The chemical problem at this site was that greasy and charged groups sat side by side. The target, a DUF1795 domain-containing protein from an unclassified Nocardioides, offered leucines, valines and alanines on a sheet and a helix, mixed with arginines and glutamines that are costly to bury without partners.

Target sequence: MSERVHFYAYGTGVSLELPAGFEQVEDGETTATYAELGDAAAVGPQTPALQIRVVGAVPEQDPDGAATVARLADQLAGSGILLGRTDRVVDQCPVTTVEIERDGSYLHLSAAAADGRLLTFAGRGNAAASFTVWDIAIESTRFITL

Starting 63-residue minibinder: MRRRRRRFFFRARLSEEEFVRIYLYLLFGPVETDDGYIIDIDIRPKFEGDEIDAYFYIEIRRR

Predicted complex (target, then binder):
């Protein structure tokens, strides 16, 4: 059984669900971070965490952002050993996820385009099994109109 | 008591590979150096084909 908690990141314009035990550790204008801290005071290298960033604007030549999302995802995929790729439409927005292994870490990296903004979601874990947590988070995502 | 904080703005043209390397380096918080500084970088890319016209806003402060 897993309980899920719903989070709102109003600066980045996103809501999503994460398992119980995650806390919002950062909610800024362009960045939101969620971590399963347990007893730790801060996010460390071993802490399961998801970070959302607004990384720019969708170019005028690609107004729905799908080509830009795909190209950013291709670059993210090339940064490590590619374990998987998933293209989704989430809340009517294009979201492409790549799963990579890089420097002993398992990264779940998604690029998205919503309301003229380019976003990334980065989930870090110690094992490929952690990708399921991040998949659920992506699938639960809603993009908030600011 | 004085707080030491330096702020920089500059532009750079990056390949997509260079952008991704910087993005991955900055994941999950500001960079802390071994000599006690915190480097907080906000990169704002503008994607133009396979190149990126990036604006950097950098704050360096003592821990």
């Amino acid at each position: 059984m897993s309980e899920r908690v719903h989070f709102y990141a109003y600066g980045t314009g996103v809501s999503l669900e994460l398992p119980a035990g995650f806390e919002q550790v950062e909610d800024g204008e362009t960045t939101a971070t969620y971590a399963e801290l347990g007893d730790a005071a801060a996010v460390g290298p071993q802490t399961p965490a998801l970070q959302i960033r607004v990384v720019g604007a969708v170019p005028e030549q690609d107004p729905d952002g799908a080509a830009t999302v795909a190209r950013l995802a291709d670059q993210l995929a090339g940064s490590g050993i590619l374990l998987g790729r998933t293209d989704r439409v989430v809340d009517q927005c294009p979201v492409t996820t790549v799963e990579i292994e890089r420097d002993g870490s398992y990264l779940h990296l998604s690029a998205a385009a919503a309301d003229g903004r380019l976003l990334t979601f980065a989930g870090r874990g110690n094992a490929a099994a952690s990708f399921t947590v991040w998949d659920i988070a992506i699938e639960s995502t809603r993009f908030i109109t600011l | 008591m004085r707080r030491r904080r330096r702020r920089f703005f500059f532009r750079a043209r990056l390949s997509e590979e260079e952008f991704v390397r910087i993005y991955l380096y900055l994941l999950f918080g500001p960079v802390e150096t071994d000599d006690g500084y915190i480097i907080d970088i906000d990169i704002r890319p503008k994607f133009e084909g396979d190149e990126i016209d990036a604006y950097f806003y950098i704050e360096i402060r003592r821990r």

All structures and outcomes here were computed, and none was tested experimentally.

At the start, the binder's helix laid F19, V20 and Y23 against target L72, Q75 and L76. The following loop placed F28 on the target's sheet, while the third strand contributed P45 and F47. Each design was made from the best so far, the incumbent, and compared with it.

The sequence containing F10->I + V31->I was predicted to bind with about unchanged tightness. Neither strand position touched the target consistently before or after, and isoleucine suits strands, which may explain the indifference. The starting design stayed.

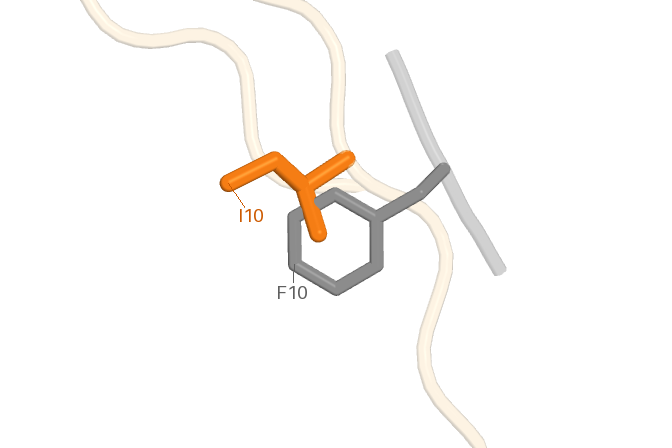
F10->I, with no target residue near enough to draw; close-ups show old side chains in gray, new ones in orange and target residues in blue. Dashes in these pictures mark polar contacts in a single prediction; a bond that most other predictions lack is treated as absent in the text.

Variant F28->P + P45->G gave a predicted loss in affinity, with no reliable pose. Binder F28 had covered target A49, L50, Q51, A122 and R124 and made a backbone hydrogen bond to Q51. Proline has neither an aromatic ring nor a backbone NH, making it a plausible culprit, although P45's contact with target V55 was also at stake.

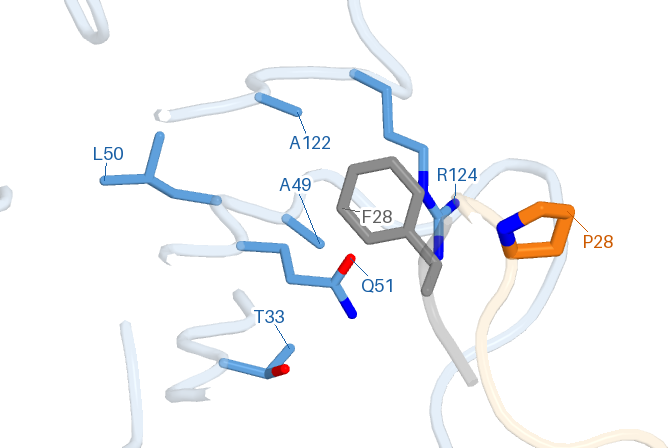
F28->P beside target A49, L50, Q51, A122 and R124.

With R44->Y + P45->G, the modelled binder held the target far more tightly. Binder R44 had only grazed target V55, whereas tyrosine lay against V55 and G56. G45 replaced proline's packing with backbone-to-backbone hydrogen bonds to target V55 and A57, and binder F47 picked up target T68. Removing the proline ring probably let the strands pair, though the tyrosine's share could not be separated. This became the incumbent, and cast further suspicion on F28->P in the previous design.

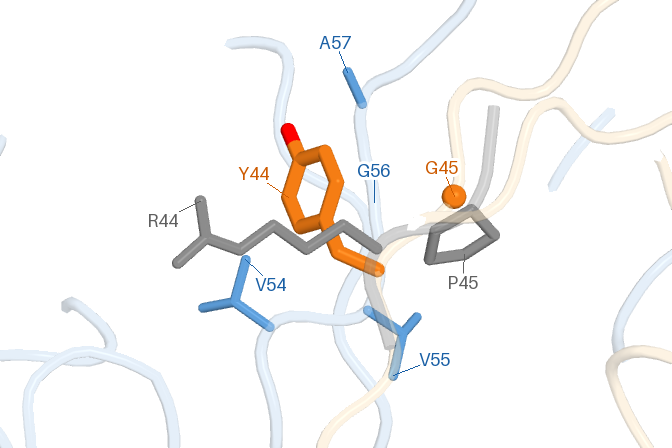
R44->Y + P45->G along target V54, V55, G56 and A57.

The sequence containing F47->M + E48->D was expected to bind more loosely. Binder F47 had rested on target T68 and L118, but methionine reached P59 instead, and position 48 made no lasting contact either way. A new backbone hydrogen bond from binder I41 to target R53 apparently did not make up for the missing ring.

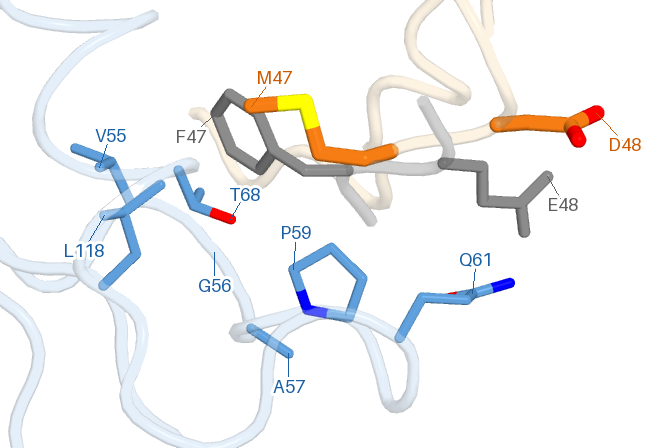
F47->M + E48->D near target P59, T68 and L118.

Variant F19->L + I43->Q showed a large computed loss in affinity and could not be placed with confidence. Binder F19 had packed against target V55, while I43 skimmed V54 and V55. Shrinking one and making the other polar may have left that hydrophobic strand poorly covered.

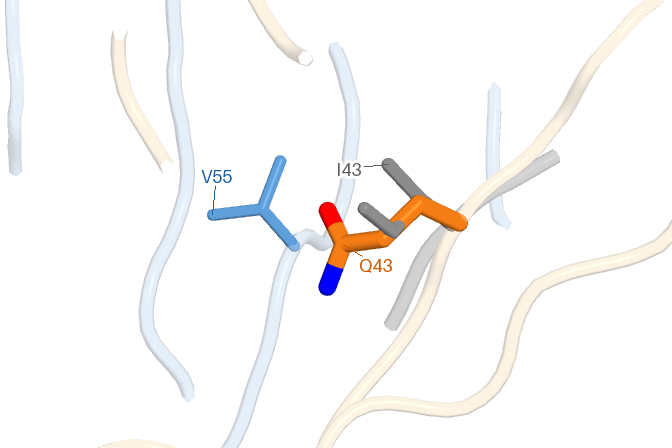
I43->Q near target V55, with the variant overlaid on the earlier pose.

With L26->F + F47->K, predicted binding was much weaker, and no trustworthy pose emerged. Binder L26 had bonded to target R53 through its backbone, so the contacts said little about its side chain. Lysine at 47 would have brought a charge to the spot where a ring had covered target T68 and L118, a likely penalty.

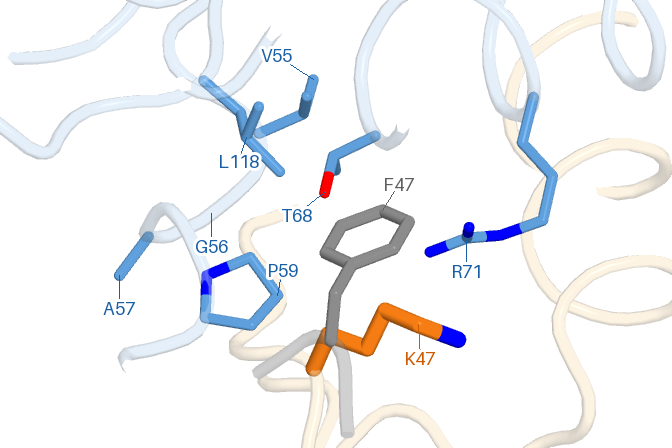
F47->K among target V55, T68, R71 and L118.

The sequence containing I41->K + I43->R bound far more loosely in the prediction, without a settled pose. The isoleucines had only brushed target R53, V54 and V55. Their replacements may have been repelled by R53, or may have destabilised the binder's own strand.

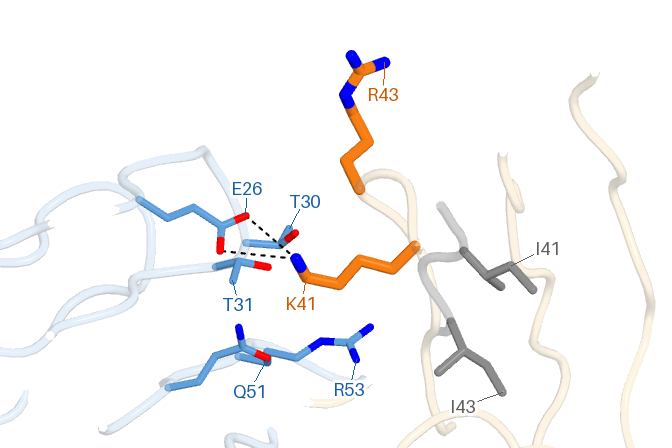
I41->K + I43->R near target T31, Q51 and R53.

Variant E16->K + L27->Y brought a steep predicted drop in affinity and an uncertain pose. Binder E16 had formed a salt bridge with target R71, which lysine would repel. Binder L27 had sat on target A122, where tyrosine may have been too bulky. Either could have been responsible.

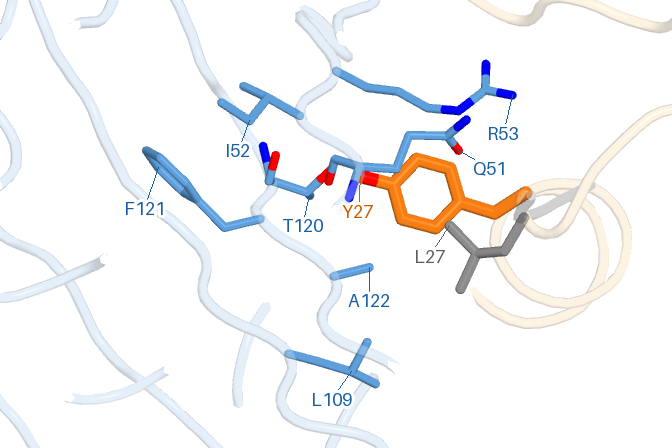
L27->Y near target Q51, R53 and A122, with the variant overlaid on the earlier pose.

With E17->K + G29->E, the binder appeared in the model to bind more tightly. Position 17 only grazed target Q75 with either charge. Binder G29 had made no stable contact, but glutamate lay against target V43 and formed a salt bridge with R124. That added charge pair was the likelier source of the gain, and both changes entered the incumbent.

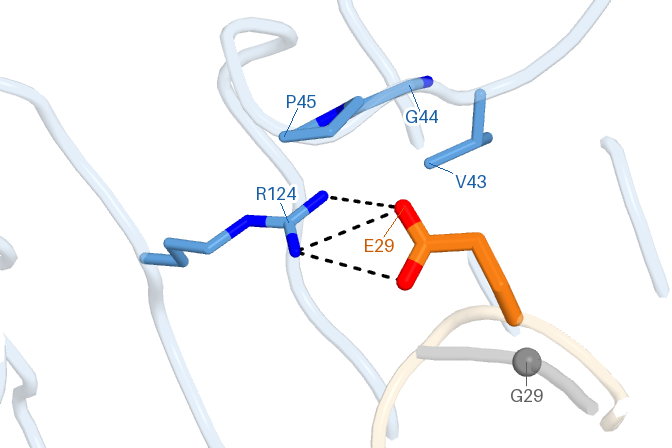
G29->E beside target V43, G44, P45 and R124.

The sequence containing E16->L + I43->P was also predicted to bind more tightly. Binder L16 gave up the salt bridge to target R71 but packed against R71, L72 and Q75, and binder K17 settled onto Q75. P43 lay on target R53, where isoleucine had skimmed V54 and V55. Arginine and glutamine have nonpolar stems, and covering them may have been worth more than an exposed ion pair. This became the incumbent.

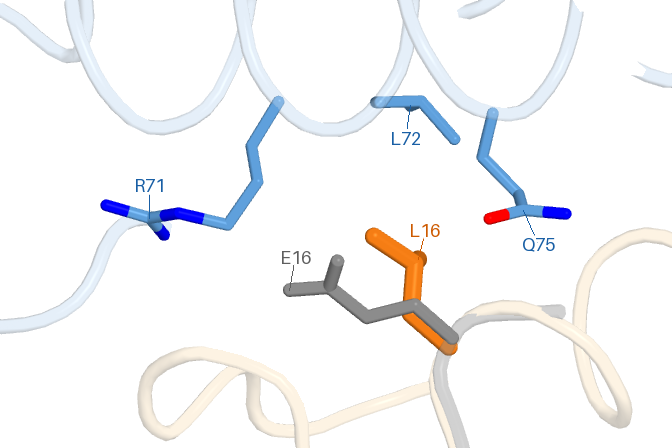
E16->L against target R71, L72 and Q75.

Variant L26->N + Y57->I suffered a large computed loss in affinity, with no dependable pose. Asparagine could in principle have kept L26's backbone bond to target R53, and binder Y57 had no regular target contact. The contacts did not explain this result; damage to the binder's fold was one possibility.

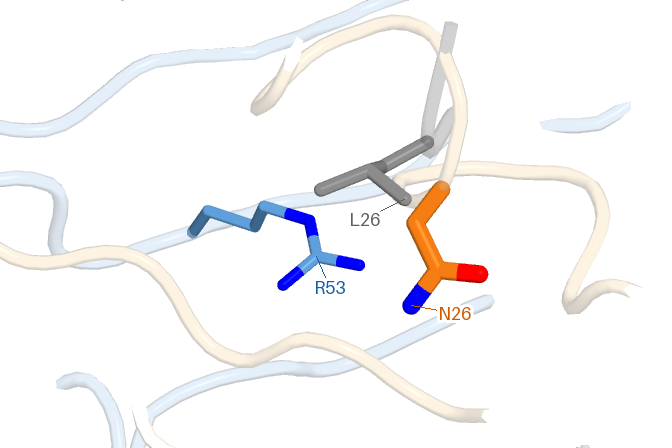
L26->N near target R53, with the variant overlaid on the earlier pose.

With L16->E + P43->F, the binder was predicted to bind less tightly. Glutamate regained the salt bridge to target R71 but lost L72, while phenylalanine still packed on target R53. Binder K17 left target Q75, binder Y44 slid from target V55 to A57, and binder D42 switched its hydrogen bond from target T31 to T30. Restoring the ion pair was therefore not enough, though either change could have caused the loss.

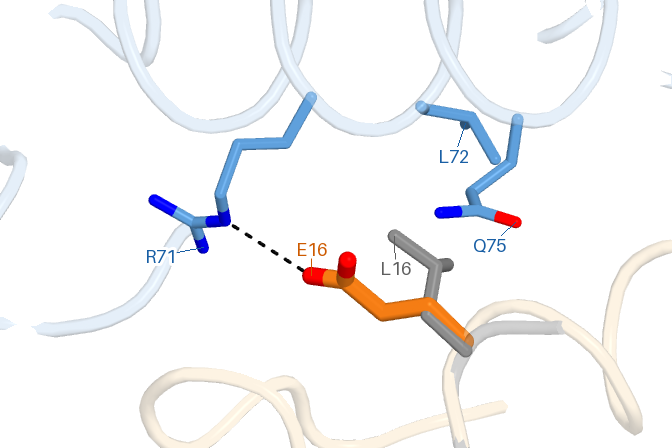
L16->E against target R71, L72 and Q75.

The sequence containing Y23->N + Y44->V was expected to bind far more loosely, and its placement was unresolved. Binder Y23 had touched target R53, V55, L76 and T120 and hydrogen-bonded to T120, while Y44 covered target V55 and G56. The shorter replacements probably could not span those surfaces.

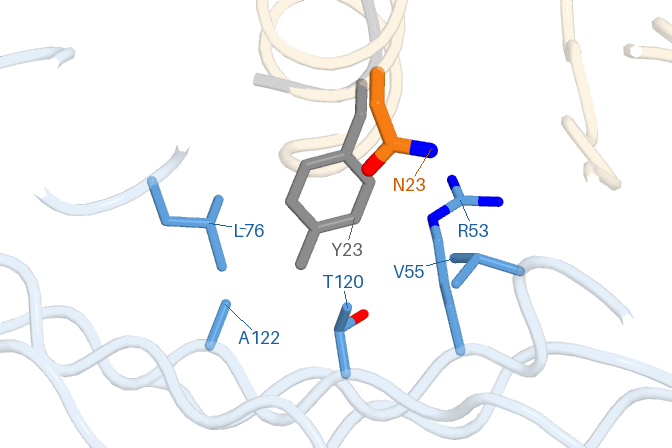
Y23->N near target R53, V55, L76 and T120, with the variant overlaid on the earlier pose.

Variant E29->L + G45->Q produced a severe predicted loss in affinity and no credible pose. Leucine could not keep the salt bridge to target R124. Glutamine added a side chain where binder G45 had approached target V55 and A57 backbone to backbone, possibly crowding that pairing.

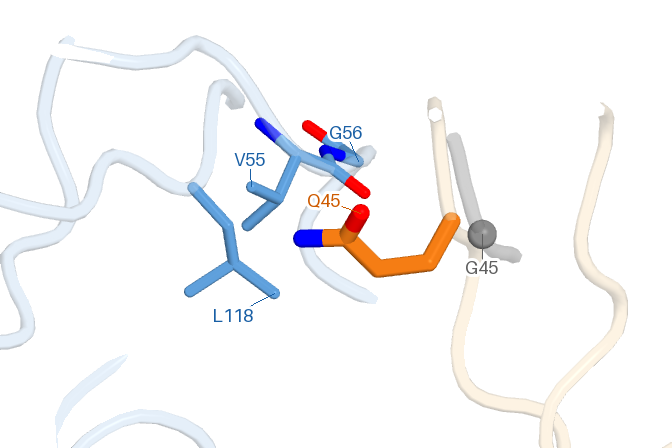
G45->Q near target V55, G56 and L118, with the variant overlaid on the earlier pose.

With L26->Q + F47->I, modelled binding was much weaker. Binder Q26 kept the backbone bond to target R53, and I47 retained target T68 and L118 while adding L72. Binder K46 also reached target P59, but binder K17, F19 and D42 lost target Q75, V55 and T31, respectively. These scattered shifts did not clearly account for so large a drop.

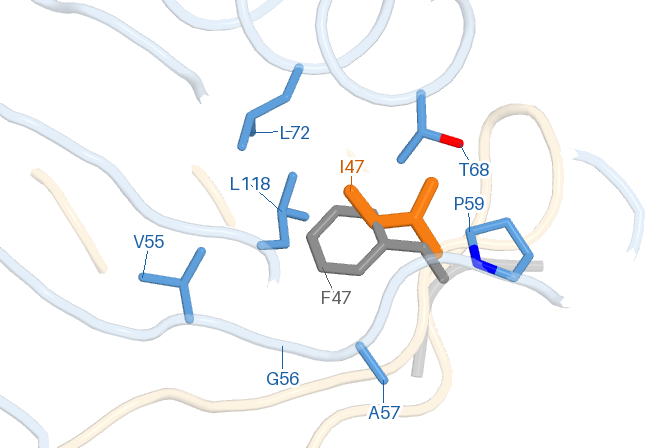
F47->I among target T68, L72 and L118.

The sequence containing L24->M + F47->S was predicted to bind far more loosely, and the binder shifted position. Position 24 moved from target R102 to A49, L50, Q51 and A122, the patch F28 had occupied in the incumbent. S47 merely brushed target V43, far from T68 and L118. Losing the ring may have released that end of the interface.

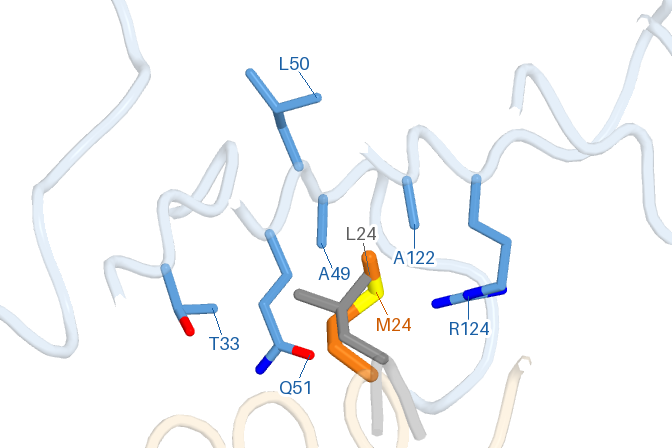
L24->M near target A49, L50, Q51 and A122, with the old binder overlaid on the new pose.

Variant K17->E + V20->L showed essentially no change in computed affinity. Position 17 touched target Q75 with either charge, and L20 added target L72 to valine's Q75 and L76. Binder L24 and F47 gained hydrophobic contacts while L16, F19 and Y23 lost some, suggesting that packing was merely redistributed. The incumbent stayed.

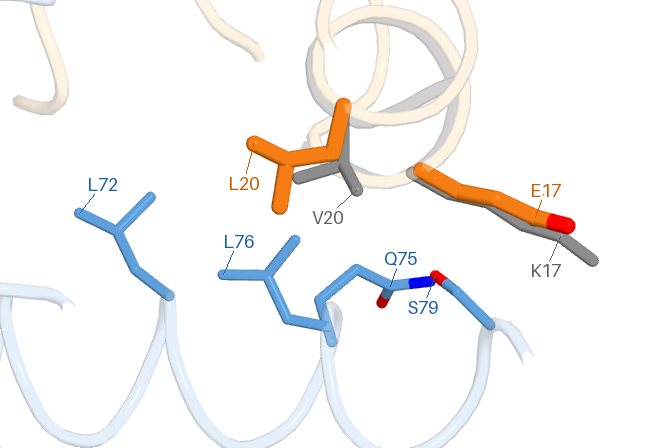
K17->E + V20->L along target L72, Q75, L76 and S79.

With E29->G + G49->D, the binder was expected to bind far less tightly. Glycine surrendered the salt bridge to target R124 and only grazed Q51, while binder D49 hardly reached target Q61 and R71. The hydrogen bonds from binder L26 to target R53 and binder D42 to target T31 also vanished. Since earlier incumbents had managed with G29, the aspartate may have contributed to the damage.

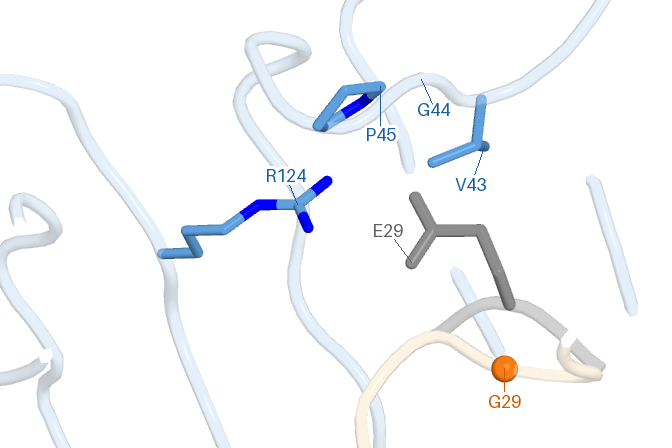
E29->G beside target V43, G44, P45 and R124.

The sequence containing L24->P + L26->F bound much more loosely in the model. Both positions kept their contacts, with target R102 and R53 respectively. However, binder K17, F19 and Y23 lost target Q75, V55 and R53, even as Y44 and F47 gained contacts along the target strand. Proline may have distorted the binder's helix, though F26 had also appeared in an earlier losing design.

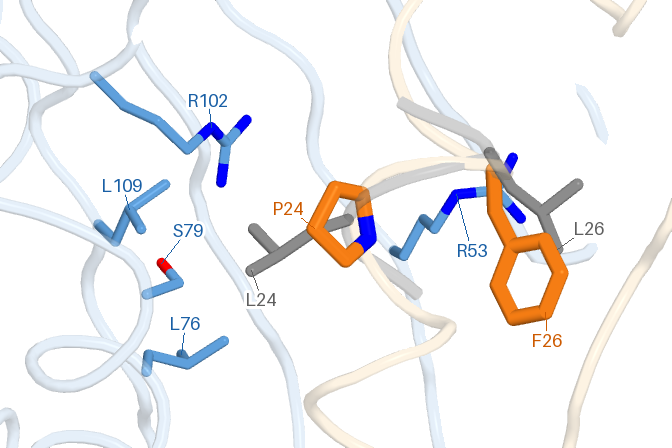
L24->P + L26->F near target R53, L76, R102 and L109.

The best design overall, predicted to bind far more tightly than the start and with a confidently modelled interface, carried E16->L + E17->K + G29->E + I43->P + R44->Y + P45->G.

Final sequence: MRRRRRRFFFRARLSLKEFVRIYLYLLFEPVETDDGYIIDIDPYGKFEGDEIDAYFYIEIRRR

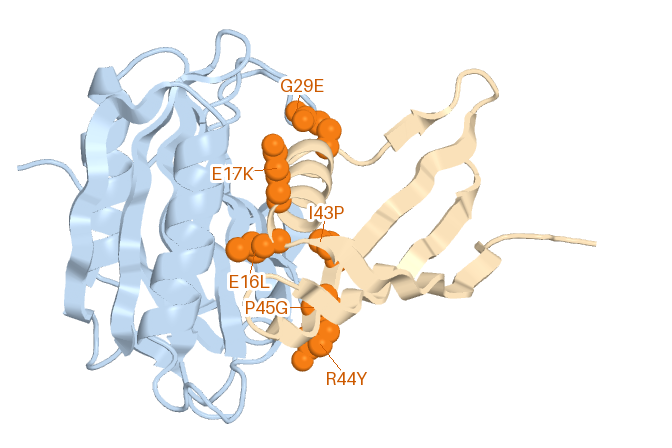
The whole final complex, with the target pale blue, the binder pale orange and side chains that differ from the start as orange spheres.

Because changes came in pairs, the preferences at individual positions remained inferences. The predictions favored a binder strand running close along target V55 to A57, with glycine at binder 45 for backbone pairing, tyrosine at 44, proline at 43 against target R53, and phenylalanine at 47 over target T68 and L118. On the binder's helix, they favored leucine at 16 and valine or leucine at 20 against the target's helix, along with F19 on target V55 and Y23 hydrogen-bonded to target T120. In the binder's loop, they favored L27 and F28 covering the sheet around target A122, and glutamate at 29 for target R124.

The predictions disfavored designs that shrank the interface aromatics, put positive charges near target R53 or R71, or placed proline at binder 24 or 28. Every design replacing binder L26 or F47 also fared worse, even when the local contacts survived.